# Side-chain changes in a minibinder against a phage DUF2190 protein

The target is a DUF2190 domain-containing protein from an uncultured Caudovirales phage.

Target sequence: MAFSENMSTRSYVTSAAVSQFRFIVMTNGLAAHVGTAGARADAVSITDASASGKSVAGAFIGRVTVTAGGTISKGGVVSSNASGQAIAATTGHIIMGTALEDAVSGQVISIDLRLDGTAA

Starting binder sequence: SDLERAFKNFVKEYNEMVQQNKGKLSDEQYQEQKEILENFQEVAEDQKQQAQQQGDQQAVQQLDQMLQQIEQMLKQLDKMYS

Computed backbone of the complex, before any changes:
């Protein structure tokens, strides 16, 4: 069992509601879902927050779980959609990780997180 | 601003929590509120530094007021827990 042993996490104050297991981005120090498909995220939410001004925990290194927003093949590279869900990365998307399992929309799957900013 | 809106939302719920608990917090409540206030403090200090660099004295004054309120809330929180 290696869940949390391979994660680095931090808490963030929210600027909007944040669902659990979503790609989040920090804007002026405040966390929200990634709002643009293929944009770079800063972390994946481990907890949820129901509104702005609350705390959300985000993982920014390691093996994390994320909600799929579409069909993903194991071993494929993923990016964020406009709701912070993982999708198969397409040309120009910032790669956020590599899928460790197949997924369909709505499934929570494991990925190896990448934050180096490499475009697909 | 997003910071002002987030802080207003937090303060409303913080005050409701304090009232409902009549000044007696569990370890978990104390740590959670302290962590959020310290995060707001960090964000507000960073935005104040940016506002100073831009010469935006109105933003600096607003952020100083928020920082004073955060400090008062941290002192209140410590009294309720200790």

None of these binders has been made or tested; all structures and binding effects are computed predictions.

## Step 1: D2A/A6V/Q47N

Within the binder, D2A/A6V/Q47N greatly decreases predicted affinity. Before the change, D2 and A6 in helix 1 only graze the target, while Q47 in helix 2 hydrogen bonds to the backbone of target N28. Afterward, the binder cannot be placed reliably. Valine may crowd the interface, or the shorter asparagine may fail to reach N28, but the effects cannot be separated. The starting design remains the baseline.

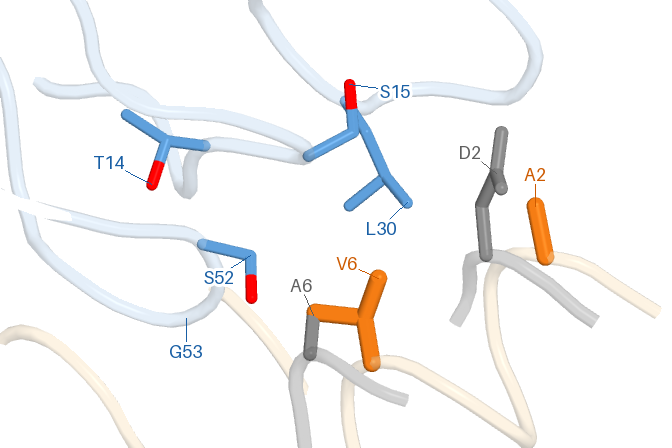
A6V and D2A, with old side chains gray, new ones orange, and target T14, S15, L30, S52 and G53 blue. Each close-up shows one of several predicted models, with close polar atoms joined by dashes; the text counts only contacts that most of the models share.

## Step 2: V11T/K22R/S82Q

Introducing V11T/K22R/S82Q is predicted to raise binding. Binder position 11 lies in helix 1, positions 22 and 82 lie in loops, and none holds a lasting contact with the target before or after. Elsewhere, binder N39 stops packing against target V13, so the contacts do not explain the gain. All three changes enter the baseline.

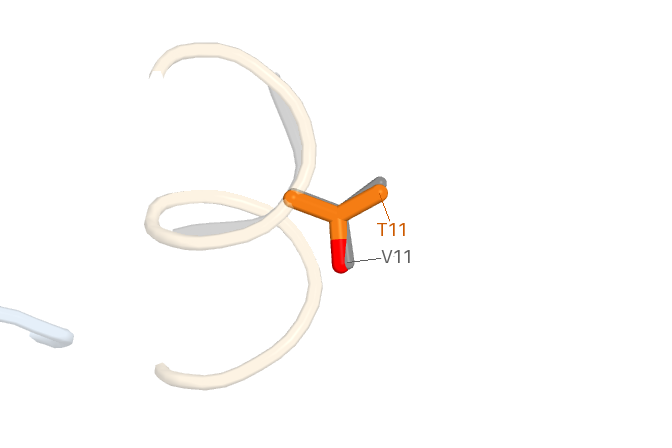
V11T, with no target residue near enough to draw.

## Step 3: V43L

If the binder is given V43L, it is expected to bind far worse. Both side chains at this helix 2 position rest against target G29 and L30, but with leucine the binder shifts and its E42 loses a salt bridge to target R10. Glycine lets a partner approach the backbone closely, and leucine's extra length probably upsets that fit. V43 stays.

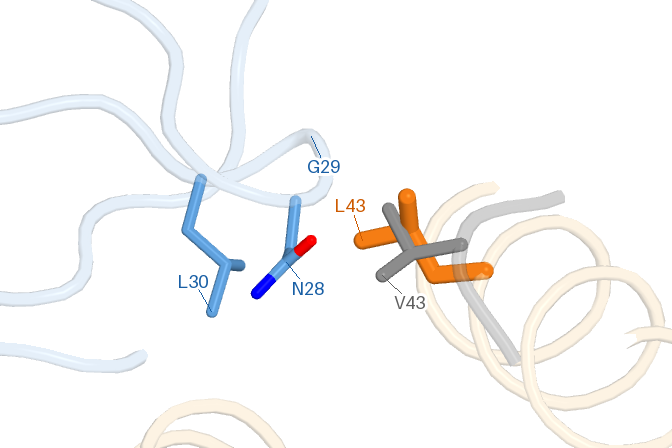
V43L beside target N28, G29 and L30.

## Step 4: N9H

As modelled, N9H is a loss for binding. N9 in binder helix 1 hydrogen bonds to target S52, and histidine bonds to that residue's backbone. Binder N39 also regains its packing against target V13, yet this is not enough. The bulkier ring may suit the target loop less well, and the baseline keeps N9.

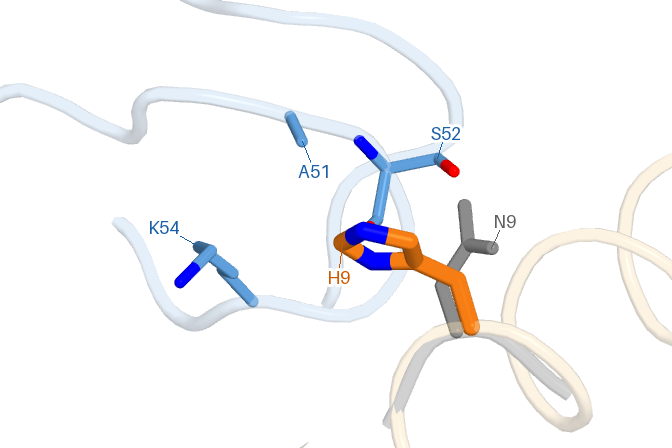
N9H beside target A51, S52 and K54.

## Step 5: F40N

The predicted binding verdict for F40N is much worsened. F40 in binder helix 2 packs against target V13, whereas the asparagine variant finds no dependable binding arrangement. A small polar amide is presumably a poor substitute for an aromatic ring covering a hydrophobic strand residue. F40 is retained.

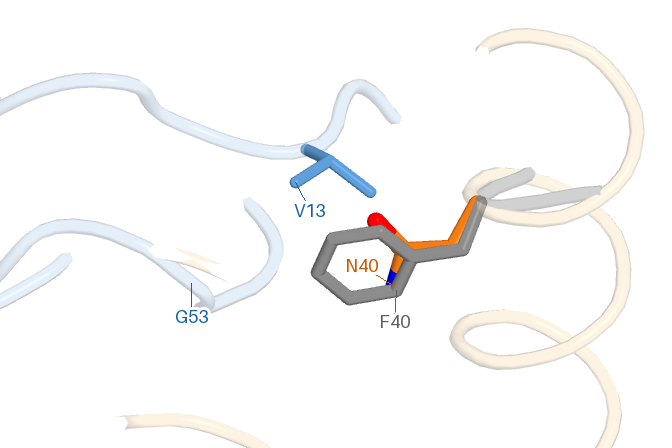
F40N laid onto the earlier design's pose, with target V13 and G53.

## Step 6: E42L

With E42L, the binder is predicted to perform like the baseline. E42 in helix 2 forms a salt bridge with target R10, while leucine makes no persistent contact. The bridge therefore seems to contribute little, as is common when water competes for the charges. Its loss alone is unlikely to explain step 3. The baseline keeps E42.

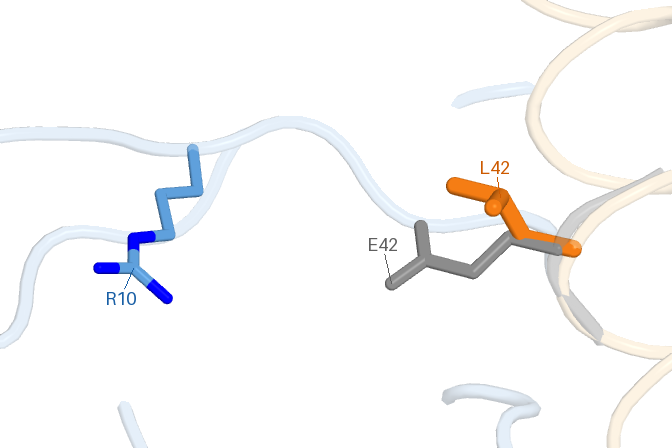
E42L beside target R10.

## Step 7: E13L/F40V/Q47Y

The E13L/F40V/Q47Y changes sharply decrease the binder's computed affinity. In the baseline, E13 in helix 1 pairs with target K54, F40 covers target V13, and Q47 bonds to the backbone of target N28. The variant has no trustworthy placement. Losing the F40 ring is a plausible cause, given step 5, but either accompanying change could contribute. None is kept.

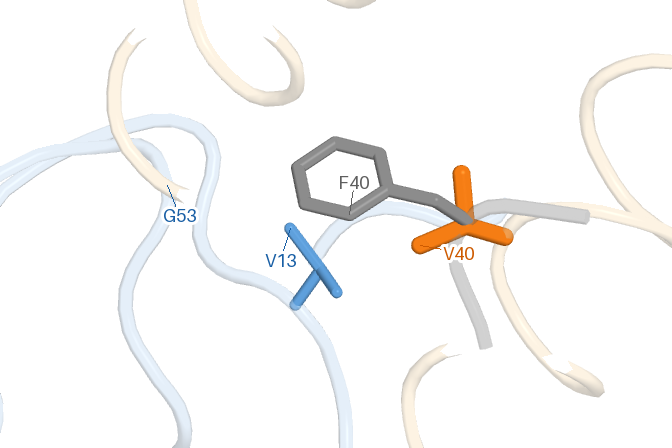
F40V beside target V13 and G53.

## Step 8: N9D

Introducing N9D is expected to leave binding about the same. Aspartate preserves the hydrogen bond to target S52, and binder N39 again packs against target V13. Unlike histidine, aspartate closely matches asparagine in shape, which suggests that size matters more than charge here. N9 remains.

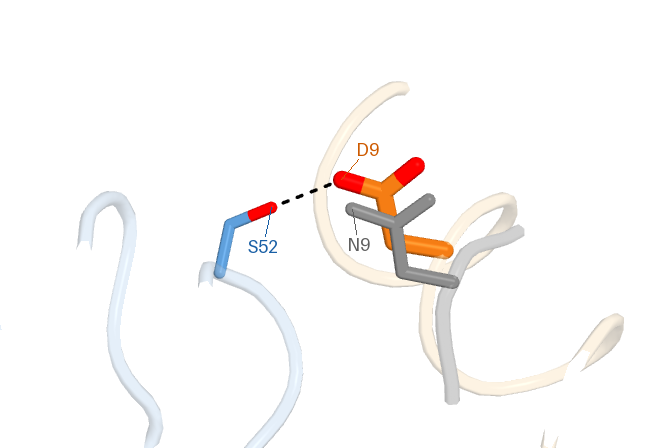
N9D beside target S52.

## Step 9: R5N

Given R5N, the binder is predicted to bind better. R5 in helix 1 brushes target S15 and S52, while asparagine brushes only S52. No new bond accounts for the gain, although removing a long, charged side chain from the interface edge may reduce the cost of association. N5 joins the baseline.

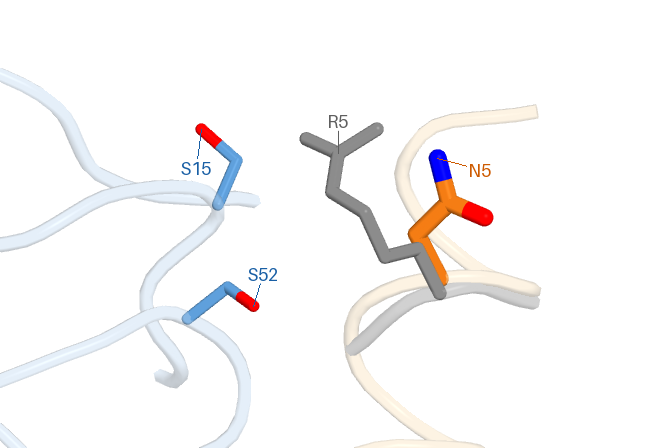
R5N beside target S15 and S52.

## Step 10: N39I

By prediction, N39I is a gain for binding. In the current baseline, N39 in helix 2 hydrogen bonds to target S11 and packs against target V13. Isoleucine gives up the bond and lies along target S11, Y12 and V13. Broader nonpolar coverage of this strand apparently outweighs a hydrogen bond that water could also supply. I39 is carried forward.

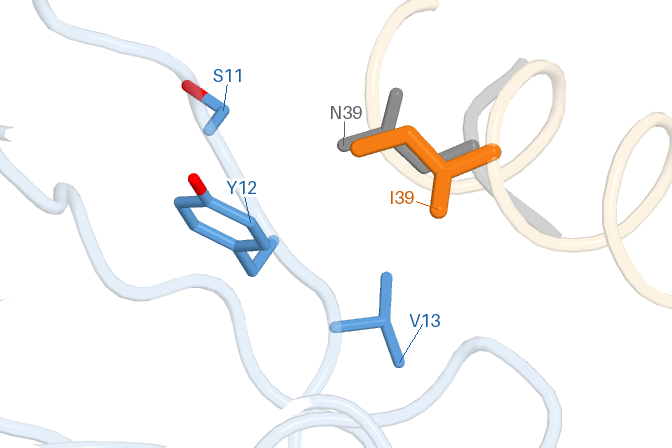
N39I beside target S11, Y12 and V13.

## Step 11: F10T/I36L/Q47L

The computed binding verdict for F10T/I36L/Q47L is greatly worsened. In binder helix 1, T10 replaces the packing of F10 against target G53 with a hydrogen bond to its backbone. In helix 2, L36 reaches target V13 and K54 as well as S55, the partner of I36. L47 trades the backbone hydrogen bond to target N28 for packing.

Elsewhere, binder N9 gains a bond to the backbone of target S52, binder F40 meets target G53, and binder I39 leaves target Y12. The new contacts seemingly fail to make up for those lost, though no single change can be blamed. The baseline stands.

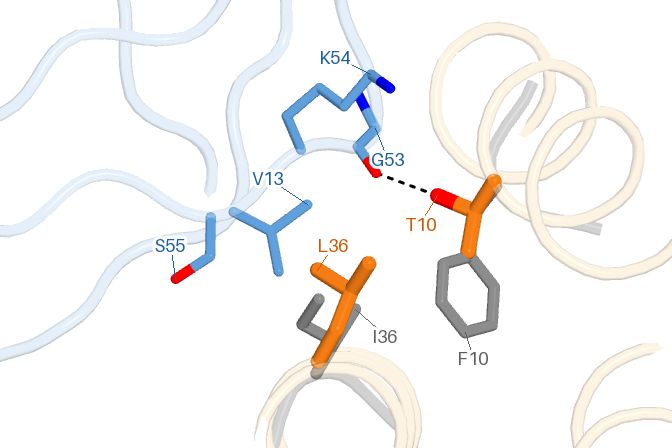
I36L and F10T beside target V13, G53, K54 and S55.

## Step 12: Q41R

With Q41R, modelled binding is comparable to the baseline. Neither side chain at this helix 2 position steadily engages the target. Successive helix residues point in different directions, which probably explains the tolerance right beside the binder's sensitive F40. Q41 stays.

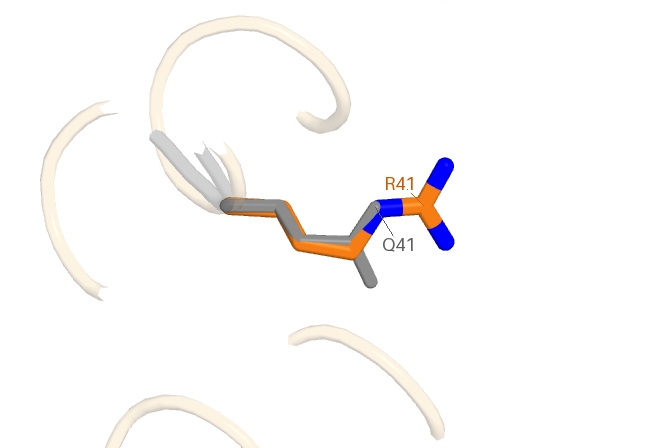
Q41R, with no target residue near enough to draw.

## Step 13: E13D

Within the binder, E13D does not appreciably alter predicted affinity. Both acids form a salt bridge with target K54, whose flexible side chain can presumably accommodate a shorter partner. The baseline retains E13.

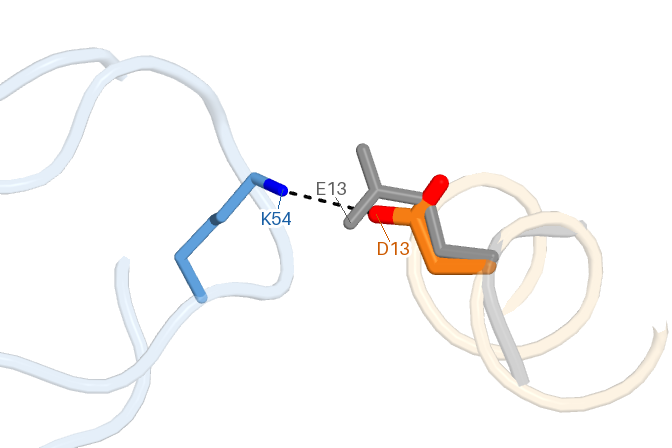
E13D beside target K54.

## Step 14: I36V

Introducing I36V is predicted to leave binding intact. Binder I36 packs against target S55, whereas valine only skims target V13 and S55, and binder I39 loses its contact with target Y12. Close packing at these spots thus appears dispensable. I36 is kept.

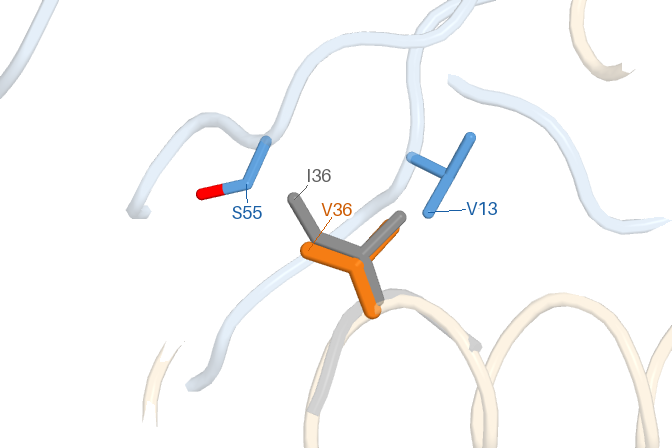
I36V beside target V13 and S55.

## Step 15: N9V/E13Y/I39W

If the binder is given N9V/E13Y/I39W, it is expected to bind much worse. The changes remove the groups that bond to target S52 and K54 and put a large ring where isoleucine fits against target S11, Y12 and V13. No convincing complex results. Crowding, lost polar contacts or both may be responsible, and the baseline is unchanged.

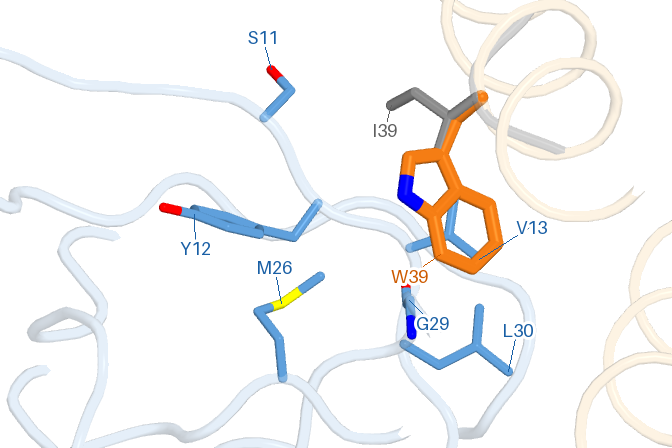
I39W laid onto the earlier design's pose, with target S11, Y12, V13, M26, G29 and L30.

## Step 16: L3Q/F40E/V43L

As computed, L3Q/F40E/V43L is a large loss for binding. In the baseline, L3 in helix 1 lightly touches target L30, while binder F40 and V43 cover target V13, G29 and L30. The variant's position on the target is uncertain. A charge against V13 is likely costly, and V43L is already unfavorable alone, but their shares here are unknown. None is adopted.

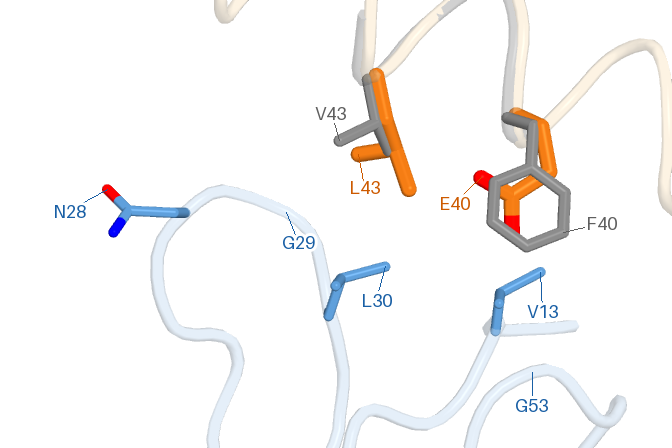
V43L and F40E laid onto the earlier design's pose, with target V13, N28, G29, L30 and G53.

## The design with R5N/V11T/K22R/N39I/S82Q

The best design combines the changes from steps 2, 9 and 10. It is predicted to bind far better than the starting design, and its interface is modelled with confidence.

Final binder sequence: SDLENAFKNFTKEYNEMVQQNRGKLSDEQYQEQKEILEIFQEVAEDQKQQAQQQGDQQAVQQLDQMLQQIEQMLKQLDKMYQ

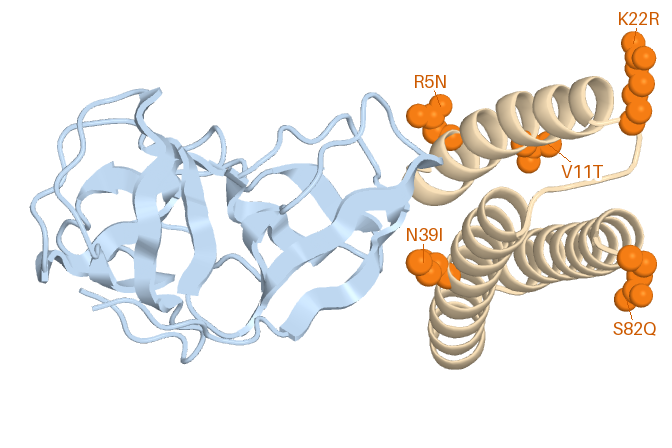
The final complex, with the target pale blue, the binder pale orange, and side chains that differ from the start as orange spheres.

## What the target wants from a binder

The predictions favor a closely fitted hydrophobic patch on binder helix 2: isoleucine at 39 along target S11 to V13, phenylalanine at 40 over target V13, and compact valine at 43 against target G29 and L30. Binder position 36, near target S55, accepts isoleucine or valine.

Around this patch, the favored design places polar side chains. Asparagine or aspartate at binder position 9 suits target S52, and either acid at 13 suits target K54, while the salt bridge from binder E42 to target R10 appears optional. Binder D2, F10, E35 and Q47 meet target S15, G53, S11 and the N28 backbone respectively, although their individual value is untested.

The predictions argue against a polar replacement for binder F40, the longer leucine at 43 and histidine at 9, and they prefer asparagine to arginine at 5. Above all, they favor covering the target's V13 and L30 surface with nonpolar side chains sized to fit it.